Reshaping a minibinder against the ribonuclease VapC

The starting design is an 82-residue minibinder that lays its first helix across a largely helical face of VapC, a ribonuclease from Actinomycetes, with its second helix contributing a few contacts. All structures and binding outcomes here are computed predictions, not laboratory measurements.

Target: MRLVLDASVLIAWLDPEDAHHEQVLHALNGAAREEWAISSLTLAEVMTRAAADEERFAALGEAIADLELVVLPVDDGDAESLARLRSVSGLRMPDCCVLLTASAHGGRILSTDAQLVRRAGDLGLDARLP

Starting design: MSESRFEKREMIIEIMSLFFKLISVERRSDDPEDAREARELQMKLLDLKREAQRPGDGEFDDDFLFEYEDVVKEAKKFLEKQ

Here is the predicted structure of the unmutated complex.
């Protein structure tokens, strides 16, 4: 089984002030035995959110390496698929990378973003809130 | 006891959640003793994460698992008082 991570999940996990922190912690623990997949662009989004706080950024980088995520690149073969996903969904390009990861590689999307979950469902993808 | 509590990934998820909470307490605390304890617990948690990575193919002995549970309980008890 594969879990496809949206940036919002990792951000909520790493920010105790996030309203979804506890729900995300619970959902991630429930999926601990599954393969975790993330687009390289989603991972960059997570690291960007941490970059303003050097201590959190260093700790985040180490923790992410320890999680053994399957990091999936975006290459030139994906350009048409991303353009179609953005046109149909209306989501930001980083969110379209989450959709692409799930559609191209399989798995269920976990996200705290209700709009992303709804749009993924409209496309026939399995997406869930924590 | 569920085996999922002792998976490396589950330990990392819990350790880092507690670690980030302790950073927030250390930064906001007006009490130097609480700030010091928050920092000490941060270091214990990072040591546990490092030790969780050391086993070759990943079975954890009972002494490590007891230490993990004790440090996590200590951190949670401290955080509840904040």
């Amino acid at each position: 089984m594969r879990l496809v991570l949206d940036a919002s999940v990792l951000i909520a996990w790493l920010d105790p002030e996030d309203a979804h922190h506890e729900q995300v912690l619970h959902a991630l623990n429930g999926a601990a035995r599954e393969e975790w997949a993330i687009s390289s662009l989603t991972l960059a989004e997570v690291m960007t959110r941490a970059a303003a706080d050097e201590e959190r950024f260093a700790a985040l980088g180490e923790a992410i390496a320890d999680l053994e995520l399957v990091v999936l690149p975006v290459d030139d073969g994906d350009a048409e698929s991303l353009a179609r996903l953005r046109s149909v969904s209306g989501l930001r390009m980083p969110d379209c990378c989450v959709l692409l990861t799930a559609s191209a590689h399989g798995g269920r999307i976990l996200s705290t973003d209700a709009q992303l979950v709804r749009r993924a469902g409209d496309l026939g993808l399995d997406a869930r809130l924590p | 006891m569920s085996e999922s509590r002792f998976e490396k990934r589950e330990m990392i998820i819990e350790i880092m959640s507690l670690f980030f909470k302790l950073i927030s307490v250390e930064r906001r605390s007006d009490d130097p003793e609480d700030a010091r304890e928050a920092r000490e617990l941060q270091m214990k948690l990072l040591d546990l994460k490092r030790e969780a990575q050391r086993p070759g193919d990943g079975e954890f002995d009972d002494d490590f698992l007891f230490e993990y549970e004790d440090v996590v309980k200590e951190a949670k008890k401290f955080l509840e008082k904040q």

The binder's Ile13, Met16 and Phe20 cover a nonpolar stretch around the target's Trp13 and Leu14, flanked by salt bridges. Each mutant is built on the running best, initially this design, and every replacement is in the binder.

Could Lys8Gln with Glu10Phe strengthen predicted binding? Lys8 forms a salt bridge with the target's Glu68, and Glu10 rests against its Ala32. No, the pair is expected to weaken binding, and the starting design stays. The mutant has no reliable placement on the target. Losing a charge pair or putting a ring at a polar edge could each be responsible.

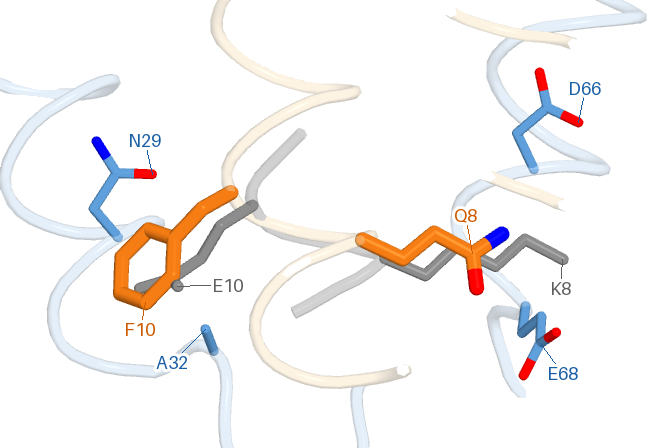
Glu10Phe and Lys8Gln near the target's Asn29, Ala32, Asp66 and Glu68, with old side chains gray, new ones orange and target residues blue. Here and below, any dashes link polar atoms that lie close in one sampled model; some don't hold up in repeat predictions, and the text doesn't count them.

Is a mutant with Ser4Glu, Glu7Asp and Phe20Tyr modelled as tighter or looser than the running best? Ser4 grazes the target's Arg33, Glu7 packs and pairs with that arginine, and Phe20 lies against the target's Leu14, Pro16 and Arg56. Far looser, by prediction, with no dependable binding mode. The shorter aspartate may reach Arg33 poorly, but the three effects cannot be separated.

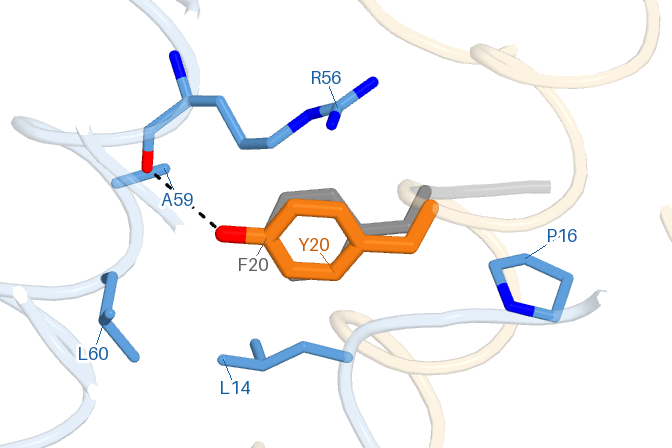
Phe20Tyr beside the target's Leu14, Pro16 and Arg56.

Will Glu10Tyr, Met16Asn and Phe20Tyr let the modelled binder engage more strongly? Glu10 touches the target's Ala32, Met16 its Trp13, Ala59 and Ala63, and Phe20 its Leu14, Pro16 and Arg56. No, predicted binding is much weaker, and no clear arrangement emerges. One plausible cause is asparagine, a short polar group where methionine covered nonpolar surface.

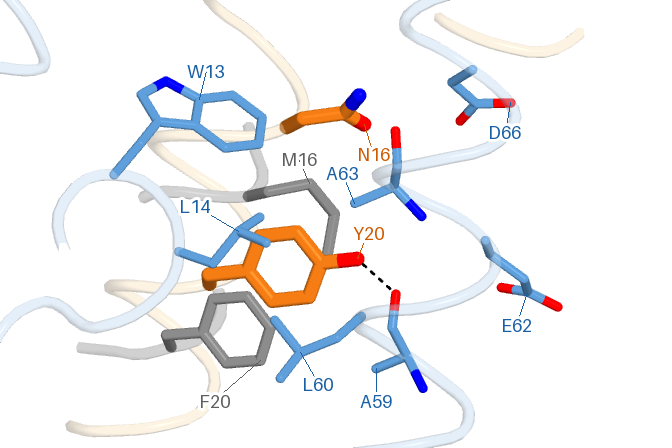
Phe20Tyr and Met16Asn near the target's Trp13, Leu14, Ala59 and Ala63.

Would a mutant with Arg9Lys and Ile13Val be predicted to bind better or worse? Arg9 hydrogen-bonds to the backbone of the target's Ala32, Glu34 and Leu67 and leans on Ala32 and Trp36. Ile13 nestles against the target's Trp13, Leu28 and Trp36. Better, as modelled, and it becomes the running best. Lys9 keeps the Glu34 bond and lies along Ala32, Trp36 and Leu67. Val13 retains isoleucine's contacts, including a backbone hydrogen bond to Trp13, and the binder's Ile23 now reaches the target's Arg56. Slimmer side chains may let the helix seat more comfortably.

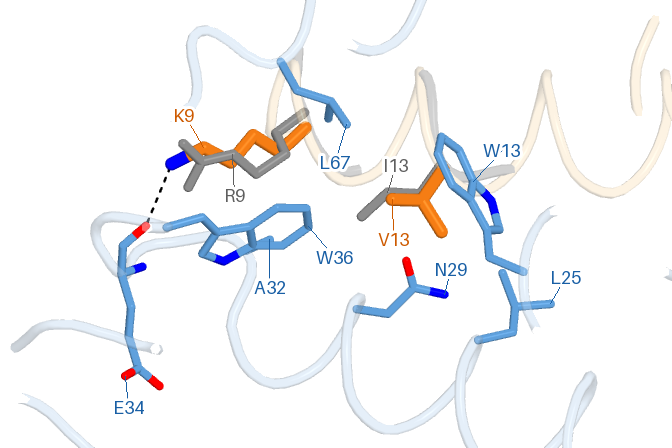
Arg9Lys and Ile13Val among the target's Trp13, Ala32, Glu34, Trp36 and Leu67.

Could Lys8Gln, Lys9Ser and Gln53Phe raise the computed affinity? Lys8 pairs with the target's Glu68, Lys9 reaches its Glu34 backbone past Trp36, and Gln53, on the second helix, touches its Asp66. No, predicted affinity falls sharply, and the docking becomes uncertain. Serine is probably too short to do lysine's job, though the lost Glu68 pairing may also matter.

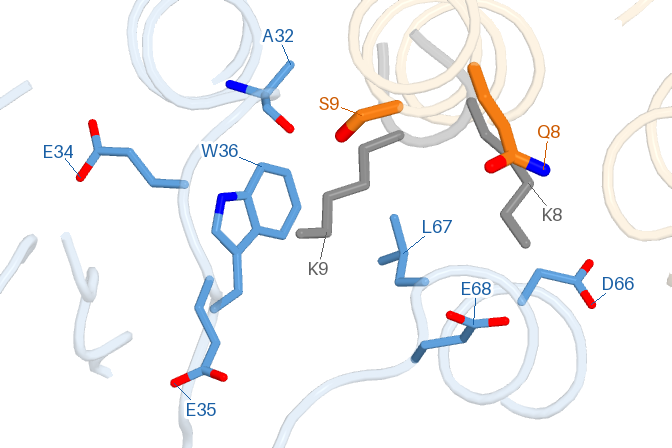
Lys9Ser and Lys8Gln, laid onto the earlier design's pose, near the target's Glu34, Trp36 and Glu68.

Is the Ile12Trp mutant expected to be a tighter or a looser binder? Ile12 sits against the target's Asp66 and Leu67. Much looser, as computed, with no trustworthy placement. This replacement stands alone, so the loss belongs to it. The large indole ring probably cannot fit where the binder's helix runs close to the target's.

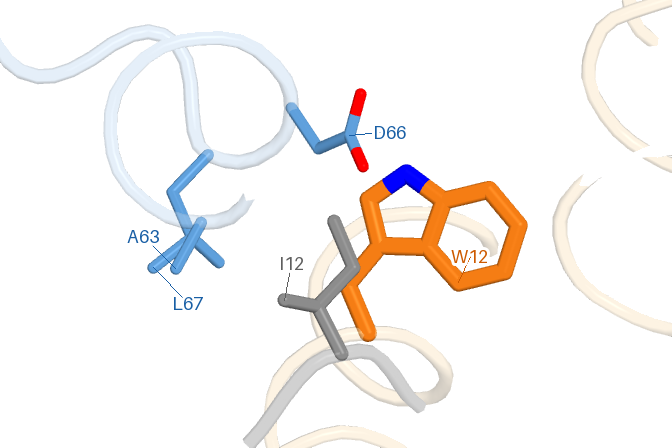
Ile12Trp beside the target's Ala63, Asp66 and Leu67.

Will Lys9Thr, Ile12Gln and Gln53His give a stronger modelled grip? Lys9 contacts the target's Ala32, Glu34, Trp36 and Leu67, Ile12 its Asp66 and Leu67, and Gln53 its Asp66. No, the predicted grip is far weaker, and the binder finds no convincing position. Shortening residue 9 and making residue 12 polar may together strip the cover from Leu67.

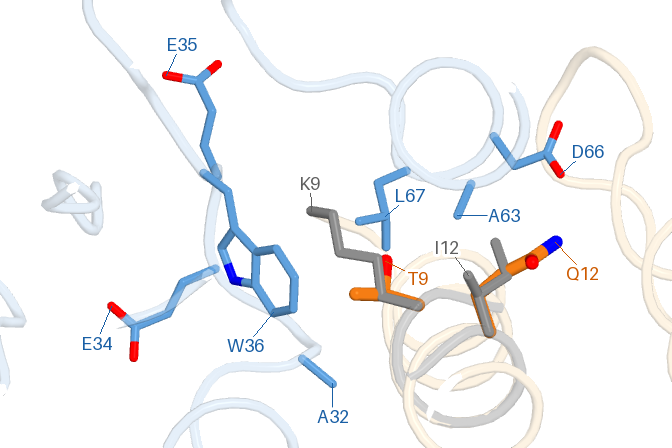
Lys9Thr and Ile12Gln, laid onto the earlier design's pose, near the target's Trp36, Asp66 and Leu67.

Would a mutant with Glu14Arg, Lys21Glu and Arg27Phe be expected to bind better or worse than the running best? Glu14 has no lasting contact. Lys21 touches the target's Pro16 and pairs with its Glu22, while Arg27 pairs with its Asp53 and Glu55, close to the like-charged Arg56. Far worse, by prediction. Arg14 only brushes the target's Asn29, Glu21 skims its Pro16, His21 and Leu25, and Phe27 finds no steady partner. The binder's Lys8 also loses its salt bridge, and small gains elsewhere do not compensate. Removing positive charges that face acidic residues, and adding a negative one, is the likely cost.

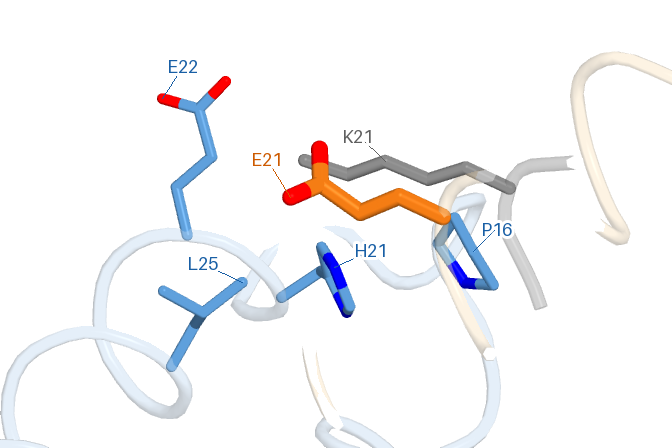
Lys21Glu near the target's Pro16, His21, Glu22 and Leu25.

Could Ser2Asp with Ser17Gln improve predicted binding? Ser2 lies in a loop without steady target contact, and Ser17 hydrogen-bonds to the target's His21. No, computed binding drops steeply, and the complex is poorly defined. Since only position 17 sits in the interface, crowding by the longer glutamine is the more natural suspect.

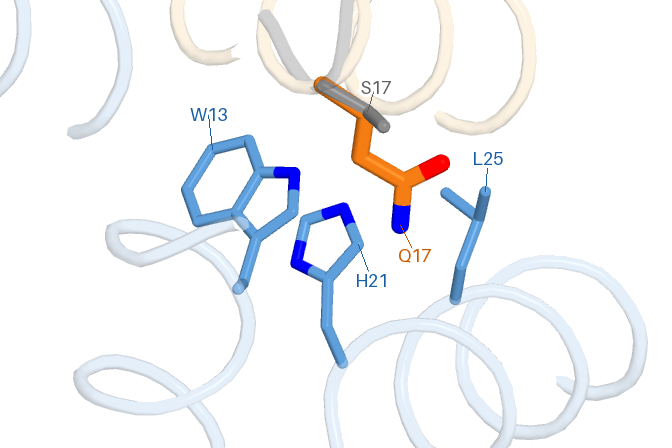
Ser17Gln, laid onto the earlier design's pose, near the target's Trp13, His21 and Leu25.

Relative to the running best, is a mutant with Phe20Ile and Ser24Tyr predicted to be tighter or looser? Phe20 contacts the target's Leu14, Pro16 and Arg56, and Ser24 hydrogen-bonds to that arginine. Far looser, as modelled. Ile20 lies against the target's Trp13, Leu14 and Pro16, while Tyr24 touches Pro16 and hydrogen-bonds to Glu17. Nearer the start of the helix, the binder's Glu10 takes over the Arg33 salt bridge from Glu7. Neither new residue holds the target's Arg56, which may outweigh the contacts gained.

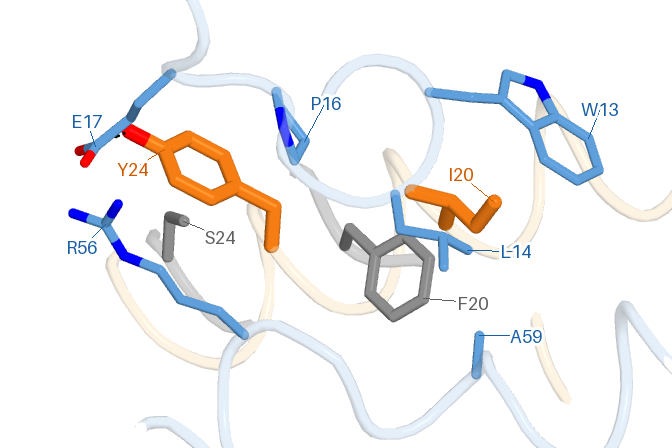
Phe20Ile and Ser24Tyr near the target's Leu14, Pro16, Glu17 and Arg56.

Will Phe20Pro and Ile23Ala make the modelled binder hold on more strongly? Phe20 meets the target's Leu14, Pro16 and Arg56, and Ile23 its Glu55 and Arg56. No, it is predicted to hold much less strongly, without a settled orientation. Proline lacks the amide hydrogen that a helix needs and may distort it, while both replacements remove packing surface.

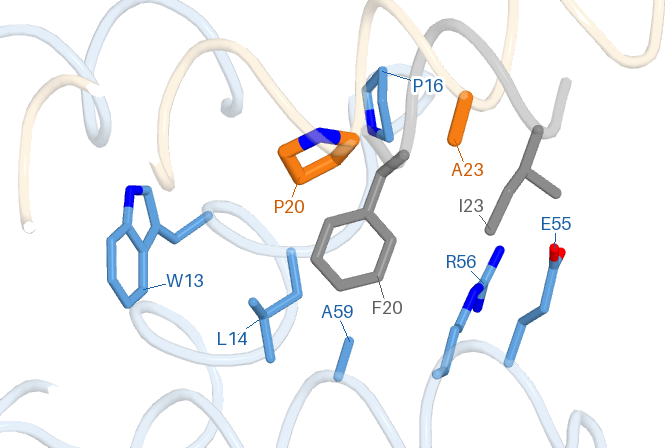
Phe20Pro and Ile23Ala near the target's Leu14, Pro16, Glu55 and Arg56.

Would a mutant with Lys9Tyr, Lys21Gln and Lys49Glu be predicted to bind better or worse than the running best? Lys9 reaches the backbone of the target's Glu34, Lys21 pairs with its Glu22, and Lys49 pairs with its Glu62 and Asp66. Far worse, as computed, with no credible docking. The binder gives up positive charge against an acidic surface, and Glu49 would probably be repelled by the lysine's former partners. Tyrosine may also be too bulky at position 9.

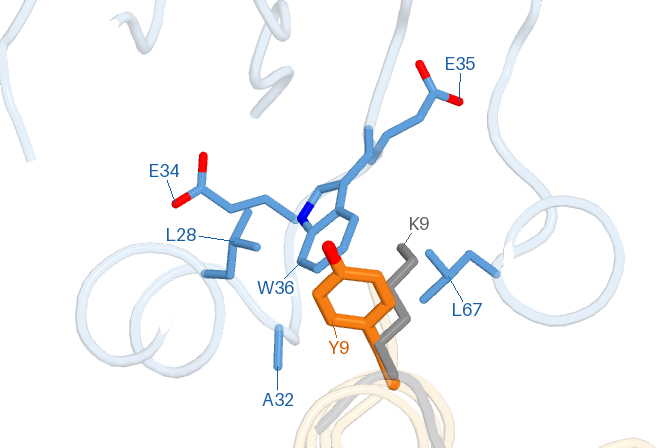
Lys9Tyr, laid onto the earlier design's pose, near the target's Ala32, Glu34, Trp36 and Leu67.

Could Lys21His boost the computed affinity? Lys21 rests on the target's Pro16 and forms a salt bridge with its Glu22. Yes, it is predicted to, and this mutant becomes the running best. The new histidine stays on Pro16 but gives up the salt bridge, and the binder's Phe20 loses touch with Pro16. These contacts do not explain the gain, though they suggest that the Glu22 pairing is dispensable.

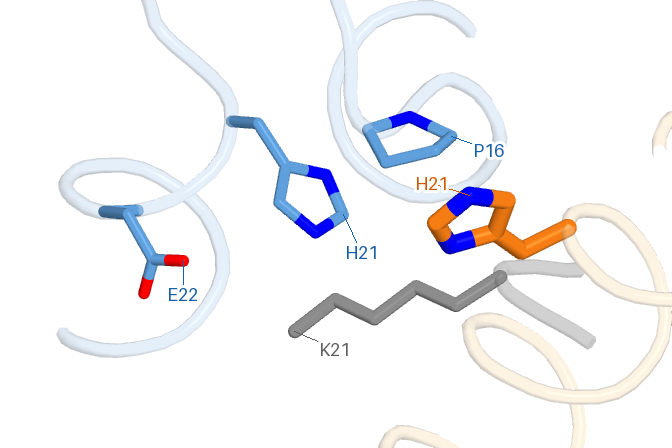
Lys21His near the target's Pro16, His21 and Glu22.

Is a mutant with Glu10Gln, Ile12Val and Phe20Tyr modelled as tighter or looser? Glu10 now touches the target's Asn29 and Ala32, Ile12 its Asp66 and Leu67, and Phe20 its Leu14 and Arg56. Tighter, by prediction, and all three are carried forward. Gln10 adds a hydrogen bond to the Asn29 backbone, Val12 adds contact with Ala63, and Tyr20 keeps its packing while hydrogen-bonding with the Arg56 backbone. The binder's Met16 also reaches the target's Leu14. New hydrogen bonds and a closer fit may share the credit. Phe20Tyr appeared earlier in two mutants predicted to be much weaker, so its companions there were probably the trouble.

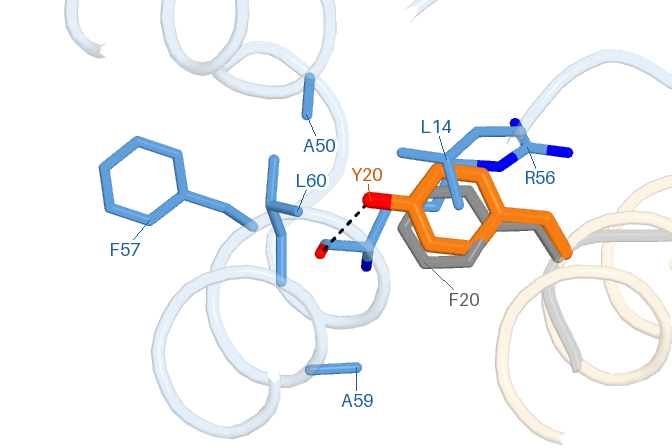
Phe20Tyr near the target's Leu14, Arg56, Phe57 and Leu60.

Will Glu7Trp, Val13Lys and Met16Phe let the modelled binder engage more strongly? Glu7 touches the target's Ala32 and pairs with Arg33, Val13 sits against its Trp13, Leu28 and Trp36, and Met16 against its Trp13, Leu14, Ala59 and Ala63. No, far less strongly by prediction, and the binder docks differently. Trp7 and Lys13 make no lasting contact, while Phe16 lands on the target's Trp13, Pro16, His21 and Leu25. Added charge and bulk in the nonpolar center probably dislodge the helix.

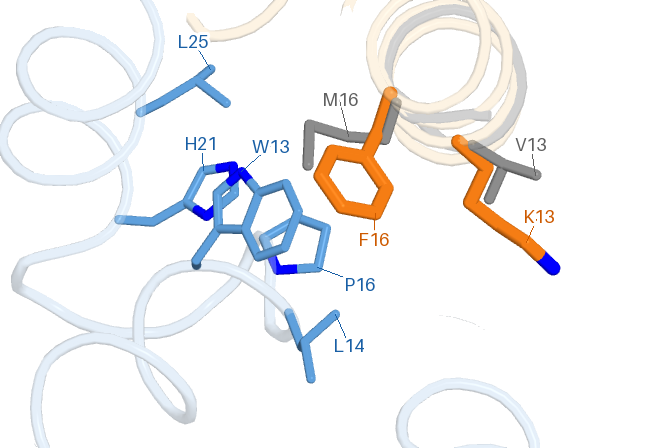
Met16Phe and Val13Lys, with the old binder laid onto the new pose, near the target's Trp13, Pro16, His21 and Leu25.

Would a mutant with Phe6Val, Ser17Ala and Gln53Met be expected to bind better or worse? Phe6 has no steady contact, Ser17 hydrogen-bonds to the target's His21, and Gln53 touches its Asp66. Better, by prediction, and it becomes the running best. Val6 settles against the target's Ala32 and Arg33, Ala17 trades the hydrogen bond for contact with Leu25, and Met53 stays on Asp66. The binder's Met1 and Glu3 engage Arg33, while Glu7 stops packing there and Tyr20 loses the hydrogen bond made by its own backbone. A snugger start to the helix and alanine's liking for helices may both help.

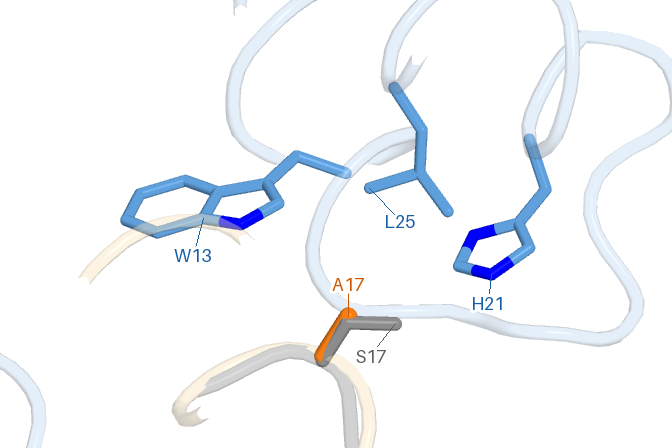
Ser17Ala near the target's Trp13, His21 and Leu25.

This mutant is the best overall, with a confidently modelled interface and far better predicted binding than the start. It carries Phe6Val, Arg9Lys, Glu10Gln, Ile12Val, Ile13Val, Ser17Ala, Phe20Tyr, Lys21His and Gln53Met.

Final design: MSESRVEKKQMVVEIMALFYHLISVERRSDDPEDAREARELQMKLLDLKREAMRPGDGEFDDDFLFEYEDVVKEAKKFLEKQ

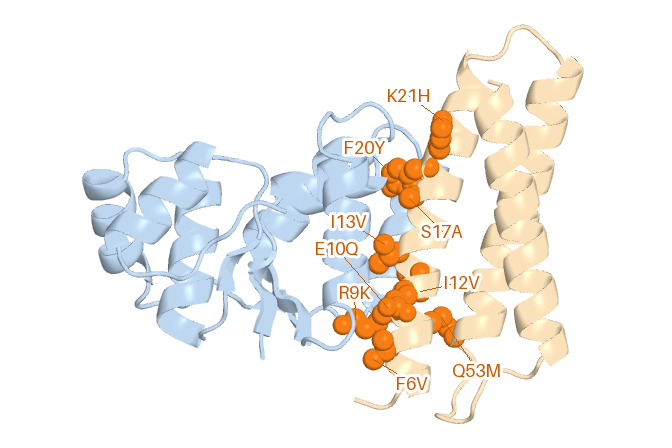
The whole final complex, with the target pale blue, the binder pale orange and side chains that differ from the start as orange spheres.

The predictions favor a helix with compact side chains where it lies closest to VapC: valine at binder positions 6, 12 and 13 and alanine at 17, around a flexible Met16 on the target's Trp13. Position 20 suits an aromatic ring, with tyrosine able to bond to the target's Arg56 backbone, backed by Ile23 and Ser24. Position 9 suits a long basic side chain that reaches the target's backbone near Glu34, position 10 a glutamine, and position 21 a histidine against the target's Pro16. At the rim, the favored designs keep Arg27, Arg28, Arg39 and Lys49 opposite target acids.

The predictions disfavor bulk at binder position 12 and, less certainly because those replacements came in groups, rings at 10, short or aromatic residues at 9, charge at 13, asparagine or phenylalanine at 16, a long side chain at 17, proline within the helix, and acids facing the target's acids.